# Side-chain swaps in a minibinder against an archaeal phosphotyrosine protein phosphatase

A protein surface that mixes charged and oily side chains poses an awkward problem. Covering the oily groups is favorable, but it can also strip water from nearby charges, which then need suitable partners. The site on this archaeal phosphotyrosine protein phosphatase was such a surface: largely helical, with arginines and glutamates close to leucines.

Target sequence: MNKLKVLFVCTGNIDRSPTAEEIFRSYPGVEAKSAGTSELAPTRISKELVEWADLILVMEERHARSVLLNCPGQRSKIVVLGIEDVYKRGDPALRQIIKQKAEPIILGSLEERAH

Starting minibinder, 70 residues: NPPDLPPAERLRYYIRKTREDLREIRAFIAHYEAEAREHGLSQAVREPLEYGYAEYRNVKRALAELLAQQ

Predicted complex (target, then binder):
Amino acid sequence: MNKLKVLFVCTGNIDRSPTAEEIFRSYPGVEAKSAGTSELAPTRISKELVEWADLILVMEERHARSVLLNCPGQRSKIVVLGIEDVYKRGDPALRQIIKQKAEPIILGSLEERAH
Amino acid sequence: NPPDLPPAERLRYYIRKTREDLREIRAFIAHYEAEAREHGLSQAVREPLEYGYAEYRNVKRALAELLAQQ
Repeated sequence: MNKLKVLFVCTGNIDRSPTAEEIFRSYPGVEAKSAGTSELAPTRISKELVEWADLILVMEERHARSVLLNCPGQRSKIVVLGIEDVYKRGDPALRQIIKQKAEPIILGSLEERAH
Repeated sequence: NPPDLPPAERLRYYIRKTREDLREIRAFIAHYEAEAREHGLSQAVREPLEYGYAEYRNVKRALAELLAQQ
């Protein structure tokens, strides 16, 4: 079975989205990548990444808007997690809230694909 | 880390961030309104616009609540 391709998006691709990628890339059946909406992001959001993804998990509503501006018509792939820009990469509190919000969505998608 | 500020400064920070968010939402809406004027109101334009209008209403309400705390 092909892996569920999950793209995590925040502004800078420094703290929130790389932390999420690190957590979920070890999950069986998941291929995870991350990107930022800033022009200065180490990995910038792109049409190629959006098309690659089965699921796009964005930290805030502003990131959903940026994805839609880059790739119109992709709304159905986007879920907003609601995670503020107040954490450093790898912070245990950040890891906890990312798992709490994203894990049910990803596991649910894996379950759906198994049928 | 702005959430570590004294309460009054933290309130002003969130008011500022909320106003920035409204400006971004208005720019998003303006983009798709321009698309609608130029190319018509297709489903690919209607969905982002409805999303933007709903978000604007919610964030504007949140701003009003923050301002009431001053």

All structures and binding outcomes described here came from computation, and none was measured.

The binder faced the site with helix 1, helix 2 and an N-terminal loop. Each trial made one or more swaps in the parent sequence, meaning the best design up to that point, and was compared with it. Swapped residues always belong to the binder.

## Trial 1: N1M/D21K/Y51H

N1, in the loop, grazed target V86, and D21 on helix 1 formed salt bridges with target R62 and R65. Y51 on helix 2 hydrogen-bonded to target E61 and rested against target R75. Swapping in N1M/D21K/Y51H was predicted to leave a weaker binder, and the parent sequence was kept.

The variant could not be placed reliably on the target, so its contacts were unknown. A lysine facing arginines may have been repelled, but no swap could be blamed individually.

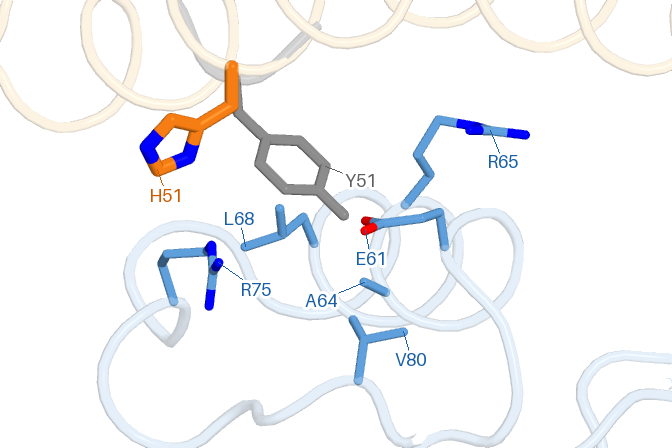
Y51H laid onto the parent pose near target E61, A64, R65, L68, R75 and V80, with the old side chain gray, the new one orange and target residues blue. These views use one predicted model apiece and draw its polar contacts as dashes; some don't hold up in repeat predictions, and the text doesn't count them.

## Trial 2: E24T/I25D/H31W

On helix 1, E24 formed salt bridges with target R62 and R65, I25 lay against target R65, and H31 touched target L69. Weaker binding was computed for E24T/I25D/H31W, and the swaps were dropped.

No dependable bound structure emerged. Losing the charge at position 24, putting an acid in place of a nonpolar contact at 25 and adding bulk at 31 could each have contributed.

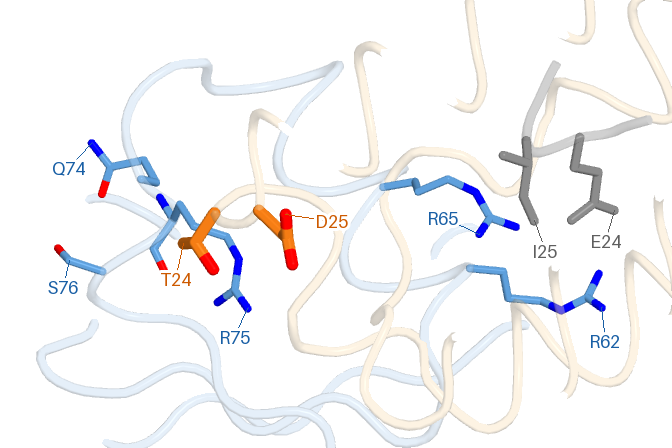
E24T and I25D laid onto the parent pose, with target R62, R65, Q74, R75 and S76.

## Trial 3: P3L/Y51F/V59K

P3 in the loop touched target V86, Y51 offered its hydrogen bond to target E61, and V59 on helix 2 had no lasting target contact. The predicted effect of P3L/Y51F/V59K on target engagement was a large improvement, and all three swaps entered the parent sequence.

L3 still touched target V86. F51 nestled among target E61, A64, R65, L68, R75 and V80, while K59 formed a salt bridge with target E61. Elsewhere, binder P2 reached target V86 and binder Y14 hydrogen-bonded to target E84, although binder D21 lost its bridge to target R65.

Plausibly, the ring settled better into nonpolar surroundings without its hydroxyl, while lysine took over as the partner of target E61. This trial alone could not divide the credit.

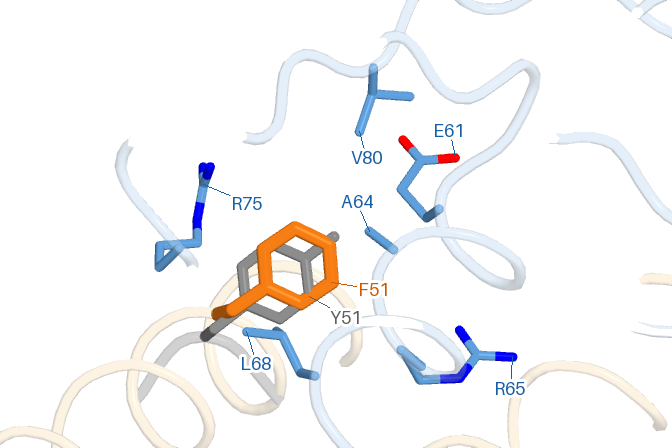
Y51F among target E61, A64, R65, L68, R75 and V80.

## Trial 4: F28Y

F28 on helix 1 lay against target R65, L68 and L69. Engineered into the parent sequence, F28Y greatly loosened predicted binding and was not retained.

The modelled placement became uncertain. Tyrosine differs only by a hydroxyl, so the likely difficulty was a lack of room, or of a hydrogen-bond partner, beside the target leucines.

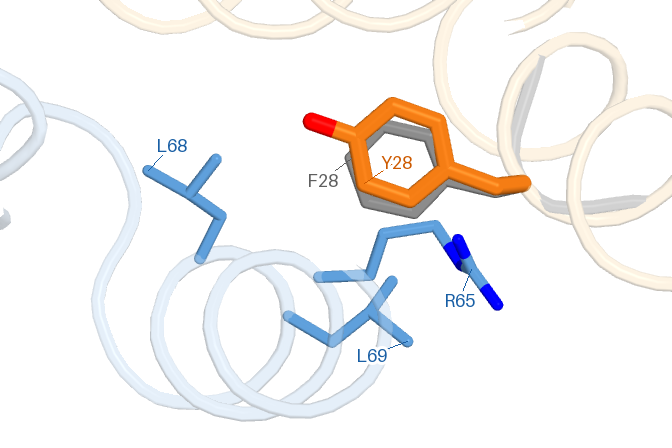
F28Y laid onto the parent pose, with target R65, L68 and L69.

## Trial 5: E55D

E55 on helix 2 formed a salt bridge with target R65 and pressed against both that arginine and the like-charged target E61. When E55D was introduced, predicted binding improved greatly, and the swap was carried forward.

D55 kept the salt bridge and stayed close to target E61, but no longer leaned on the arginine. Binder D21 regained its bridge to target R65, which now also lay near binder K59. Aspartate is one methylene shorter than glutamate, and it may have left the arginine room to pair with acids on both binder helices.

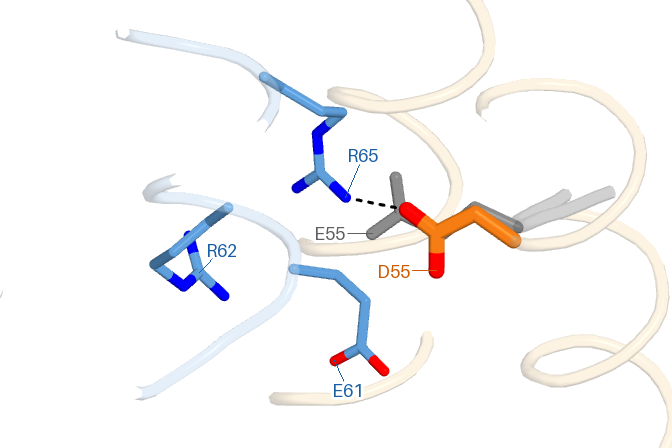
E55D beside target E61, R62 and R65.

## Trial 6: L3M

L3 in the loop rested on target V86. For L3M, the computed verdict was essentially unchanged binding, so leucine stayed.

M3 made no persistent target contact. Losing the contact at so little cost suggested that this loop position contributed little.

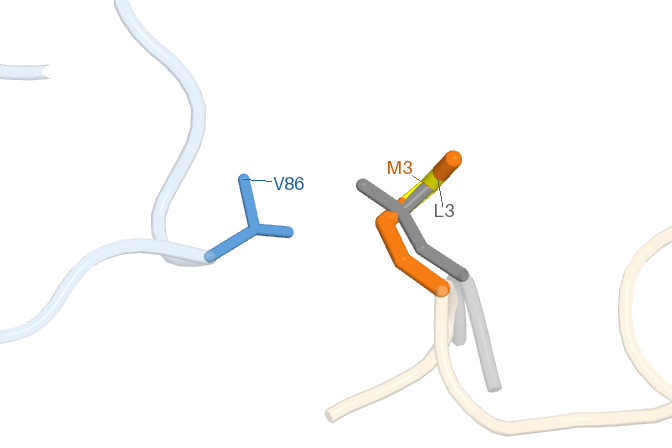
L3M near target V86.

## Trial 7: E24I

E24 on helix 1 paired with target R62 and R65. Swapping in E24I was expected to leave a weaker binder, and glutamate was retained.

I24 only brushed target R65, and a new contact between binder Y32 and target L69 evidently did not compensate. Isoleucine cannot offset an arginine's charge, so the missing salt bridges were the likely cause. The same loss may have contributed in trial 2.

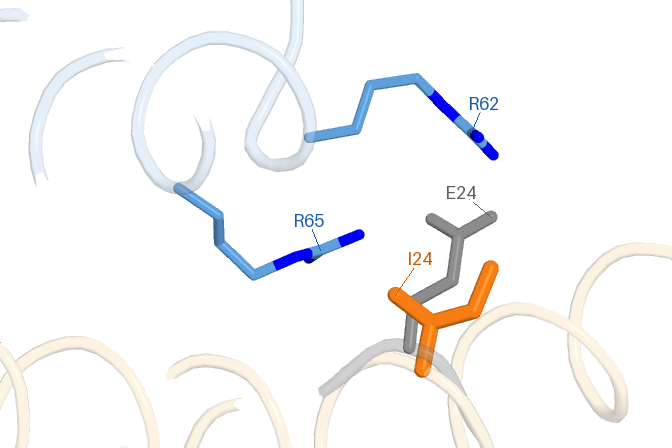
E24I beside target R62 and R65.

## Trial 8: D55Q

D55 bridged to target R65 while sitting against target E61. Much weaker binding was computed for D55Q, and the parent sequence stood.

Q55 touched both residues and hydrogen-bonded to the arginine. Binder F51 lost contact with target E61, R65 and V80, and binder D21 came close to the like charge of target E61. A neutral amide should relieve acid-acid repulsion at position 55, but the lost salt bridge and the longer side chain apparently cost more, perhaps by unsettling the neighboring ring.

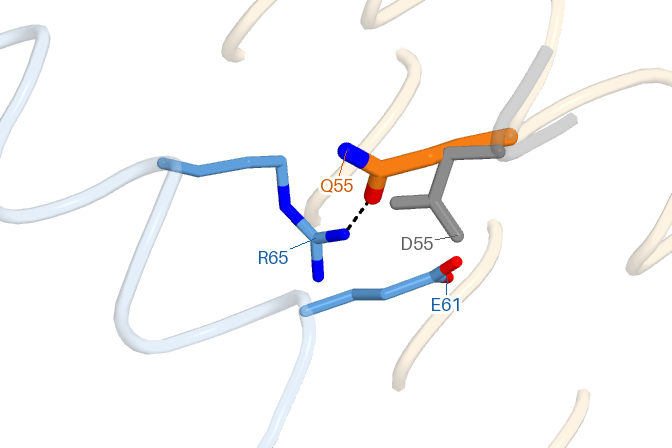
D55Q beside target E61 and R65.

## Trial 9: P48W

P48 on helix 2 touched target L68. The modelled effect of P48W was reduced target engagement, so proline stayed.

W48 still met target L68, but binder F51 lost its contacts with target R75 and V80. The bulky indole may have nudged that ring, one helical turn away, out of its seat.

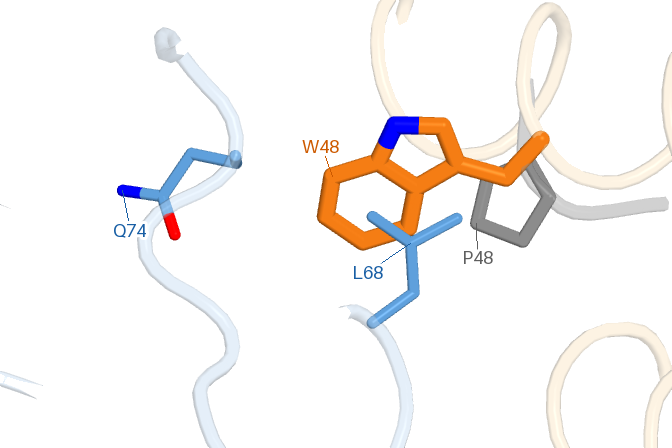
P48W near target L68 and Q74.

## Trial 10: P2M/E47A/F51V

P2 in the loop touched target V86. On helix 2, E47 lay against target R75, and F51 sat among target E61, A64, R65, L68, R75 and V80. Engineered into the parent sequence, P2M/E47A/F51V sharply loosened predicted binding and was discarded.

M2 kept the loop contact, A47 only skimmed target R75, and V51 reached just target L68 and R75. Binder N1 lost a hydrogen bond to the backbone of target V86, binder Y14 stopped resting on target E84, and binder E24 lost its bridge to target R65. Valine was probably too small to replace the ring, though its effect was not isolated.

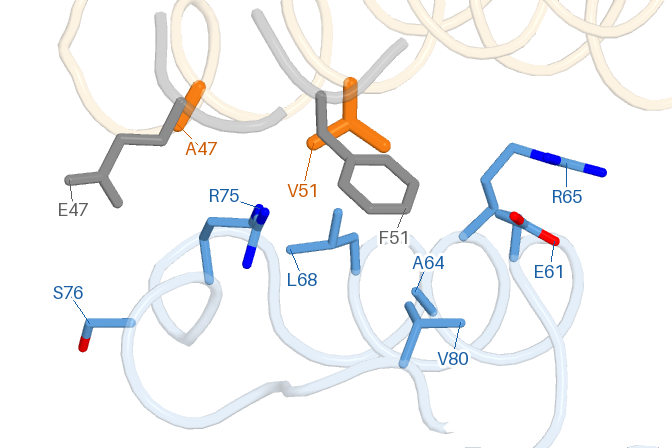
F51V and E47A with target E61, A64, R65, L68, R75, S76 and V80.

## Trial 11: F51V/D55K/K59I

Along helix 2, F51 covered the patch around target A64 and L68, D55 paired with target R65, and K59 paired with target E61. When F51V/D55K/K59I was introduced, predicted binding declined steeply, and none of the swaps was kept.

There was no trustworthy complex to inspect. Together the swaps removed the ring, reversed a charge facing arginine and took away the glutamate's partner, any of which could have hurt.

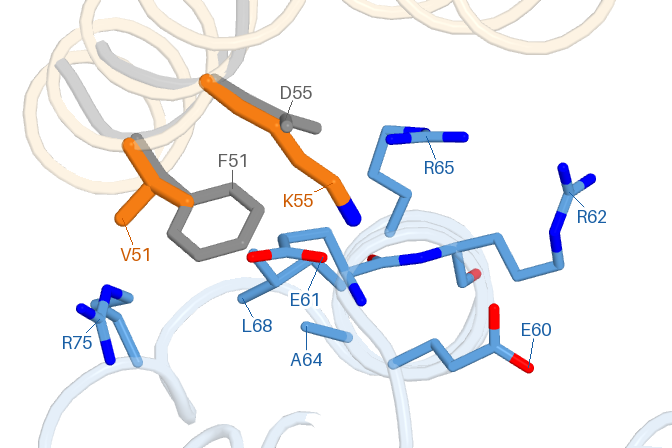
F51V and D55K laid onto the parent pose, with target E60, E61, R62, A64, R65, L68 and R75.

## Trial 12: F28D

The F28 ring on helix 1 covered target R65, L68 and L69. For F28D, the computed verdict was greatly weakened binding, and phenylalanine stayed.

The variant's position on the target was unresolved. Although aspartate can pair with arginine, here it would also have put a small, charged group beside leucines. Taken with F28Y, this suggested a need for a fully nonpolar side chain.

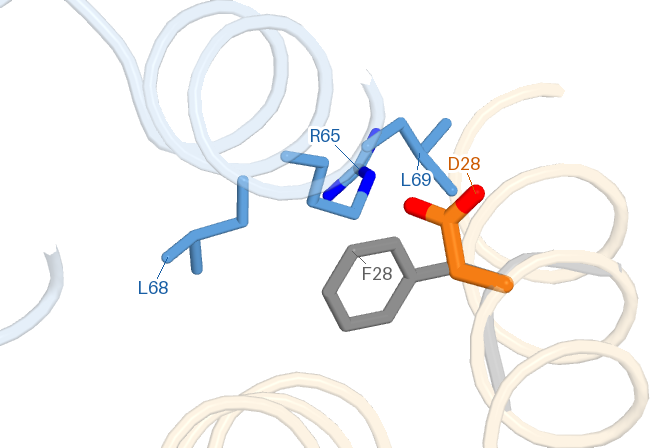
F28D laid onto the parent pose, with target R65, L68 and L69.

## Trial 13: D21Y

D21 on helix 1 formed salt bridges with target R62 and R65. Swapping in D21Y was predicted to leave a much weaker binder, and the swap was set aside.

Y21 lay against target R62, which gained a salt bridge from binder E20. The penalty could have come from the lost charge or from fitting a large ring beside the arginines, since this swap changed both charge and size.

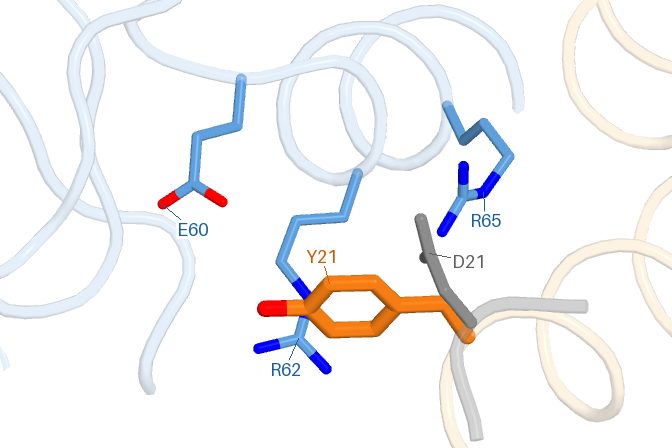
D21Y near target E60, R62 and R65.

## Trial 14: D21Q

The same aspartate, partner to target R62 and R65, was next replaced with glutamine. Roughly unaltered binding was computed for D21Q, and the parent sequence kept D21.

Q21 made only glancing contact with target E60, R62 and R65. The salt bridges at this position therefore seemed dispensable, making bulk the likelier problem with tyrosine. A salt bridge can look important yet yield little, because its charges must give up water to form it.

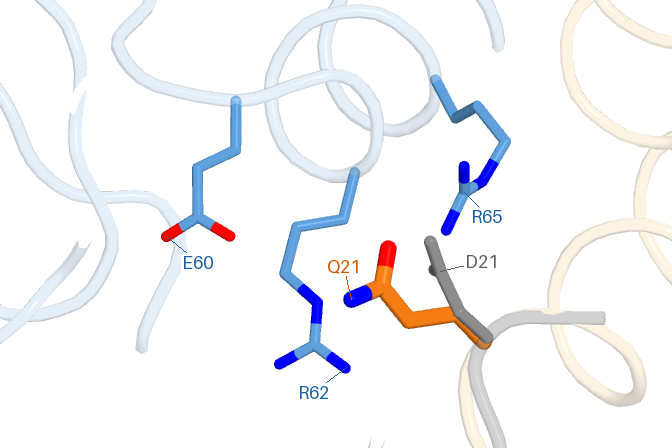
D21Q near target E60, R62 and R65.

## Trial 15: K59I

K59 on helix 2 bridged to target E61 while lying near the like-charged target R65. The predicted effect of K59I on target engagement was a large reduction, so lysine stayed.

No reliable binding arrangement was found. The lysine's pairing with the glutamate probably outweighed any repulsion from the arginine. This single swap also supported a role for K59 in the gain of trial 3.

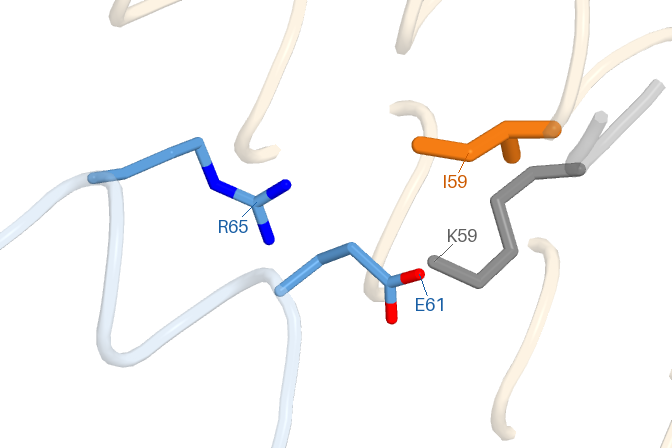
K59I laid onto the parent pose, with target E61 and R65.

## Trial 16: Y32F

Y32 on helix 1 hydrogen-bonded to the backbone of target L68. Engineered into the parent sequence, Y32F tightened predicted binding and was carried forward.

F32 settled against target L68, L69 and P72, and binder A44 and P48 also came into contact with that proline. Removing the hydroxyl probably freed the ring to cover this nonpolar patch, a fit worth more than the hydrogen bond.

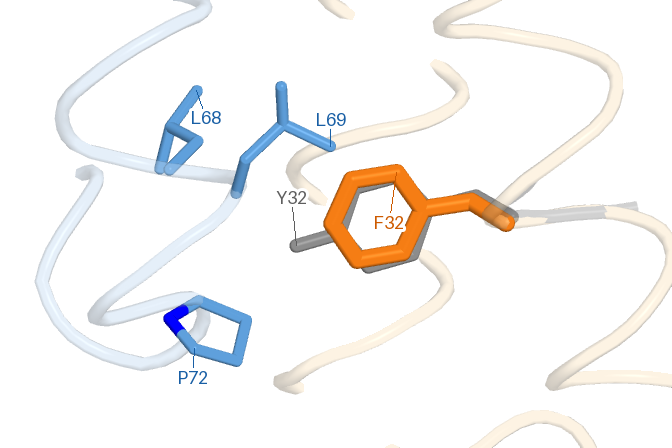
Y32F beside target L68, L69 and P72.

## Trial 17: V45T

V45 on helix 2 had no sustained contact with the target. When V45T was introduced, predicted binding held about steady, and valine was kept.

T45 did not engage the target either. A side chain of similar size outside the interface presumably had little to disturb.

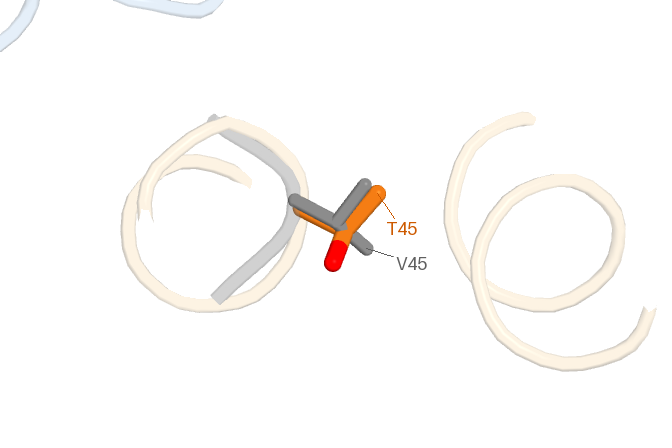
V45T, with no target residue close enough to be drawn.

## The resulting design

The best design overall came from trial 16 and carried P3L/Y32F/Y51F/E55D/V59K. Its predicted binding was far better than that of the starting design, and its interface was modelled with confidence.

Final sequence: NPLDLPPAERLRYYIRKTREDLREIRAFIAHFEAEAREHGLSQAVREPLEFGYADYRNKKRALAELLAQQ

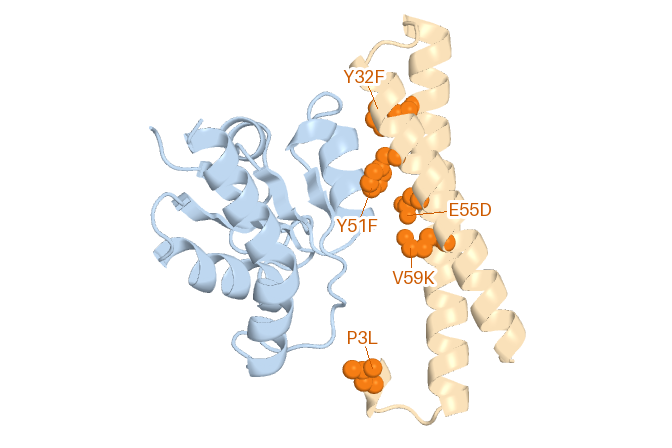
The whole final complex, with the target pale blue, the binder pale orange and the side chains that differ from the start shown as orange spheres.

## What this target wants from a binder

The predictions favored phenylalanine at binder positions 28, 32 and 51, covering the nonpolar surface around target A64, L68, L69, P72 and V80. Tyrosine fared worse at 28 and 32 in direct comparisons, and aspartate at 28 did very poorly. The case for F51 was less direct, resting on its broad contacts and on combined swaps.

Beside these rings, the predictions favored precisely placed charges: glutamate at binder position 24 for target R62 and R65, the short acid aspartate at 55 for target R65, and lysine at 59 for target E61. Binder position 21 accepted either aspartate or glutamine, and positions 3 and 45 tolerated the conservative swaps tried.

The changes to avoid, by these predictions, were polar groups on the rings facing the target leucines, loss of charge at binder positions 24, 55 or 59, and bulky aromatics at 21 or 48.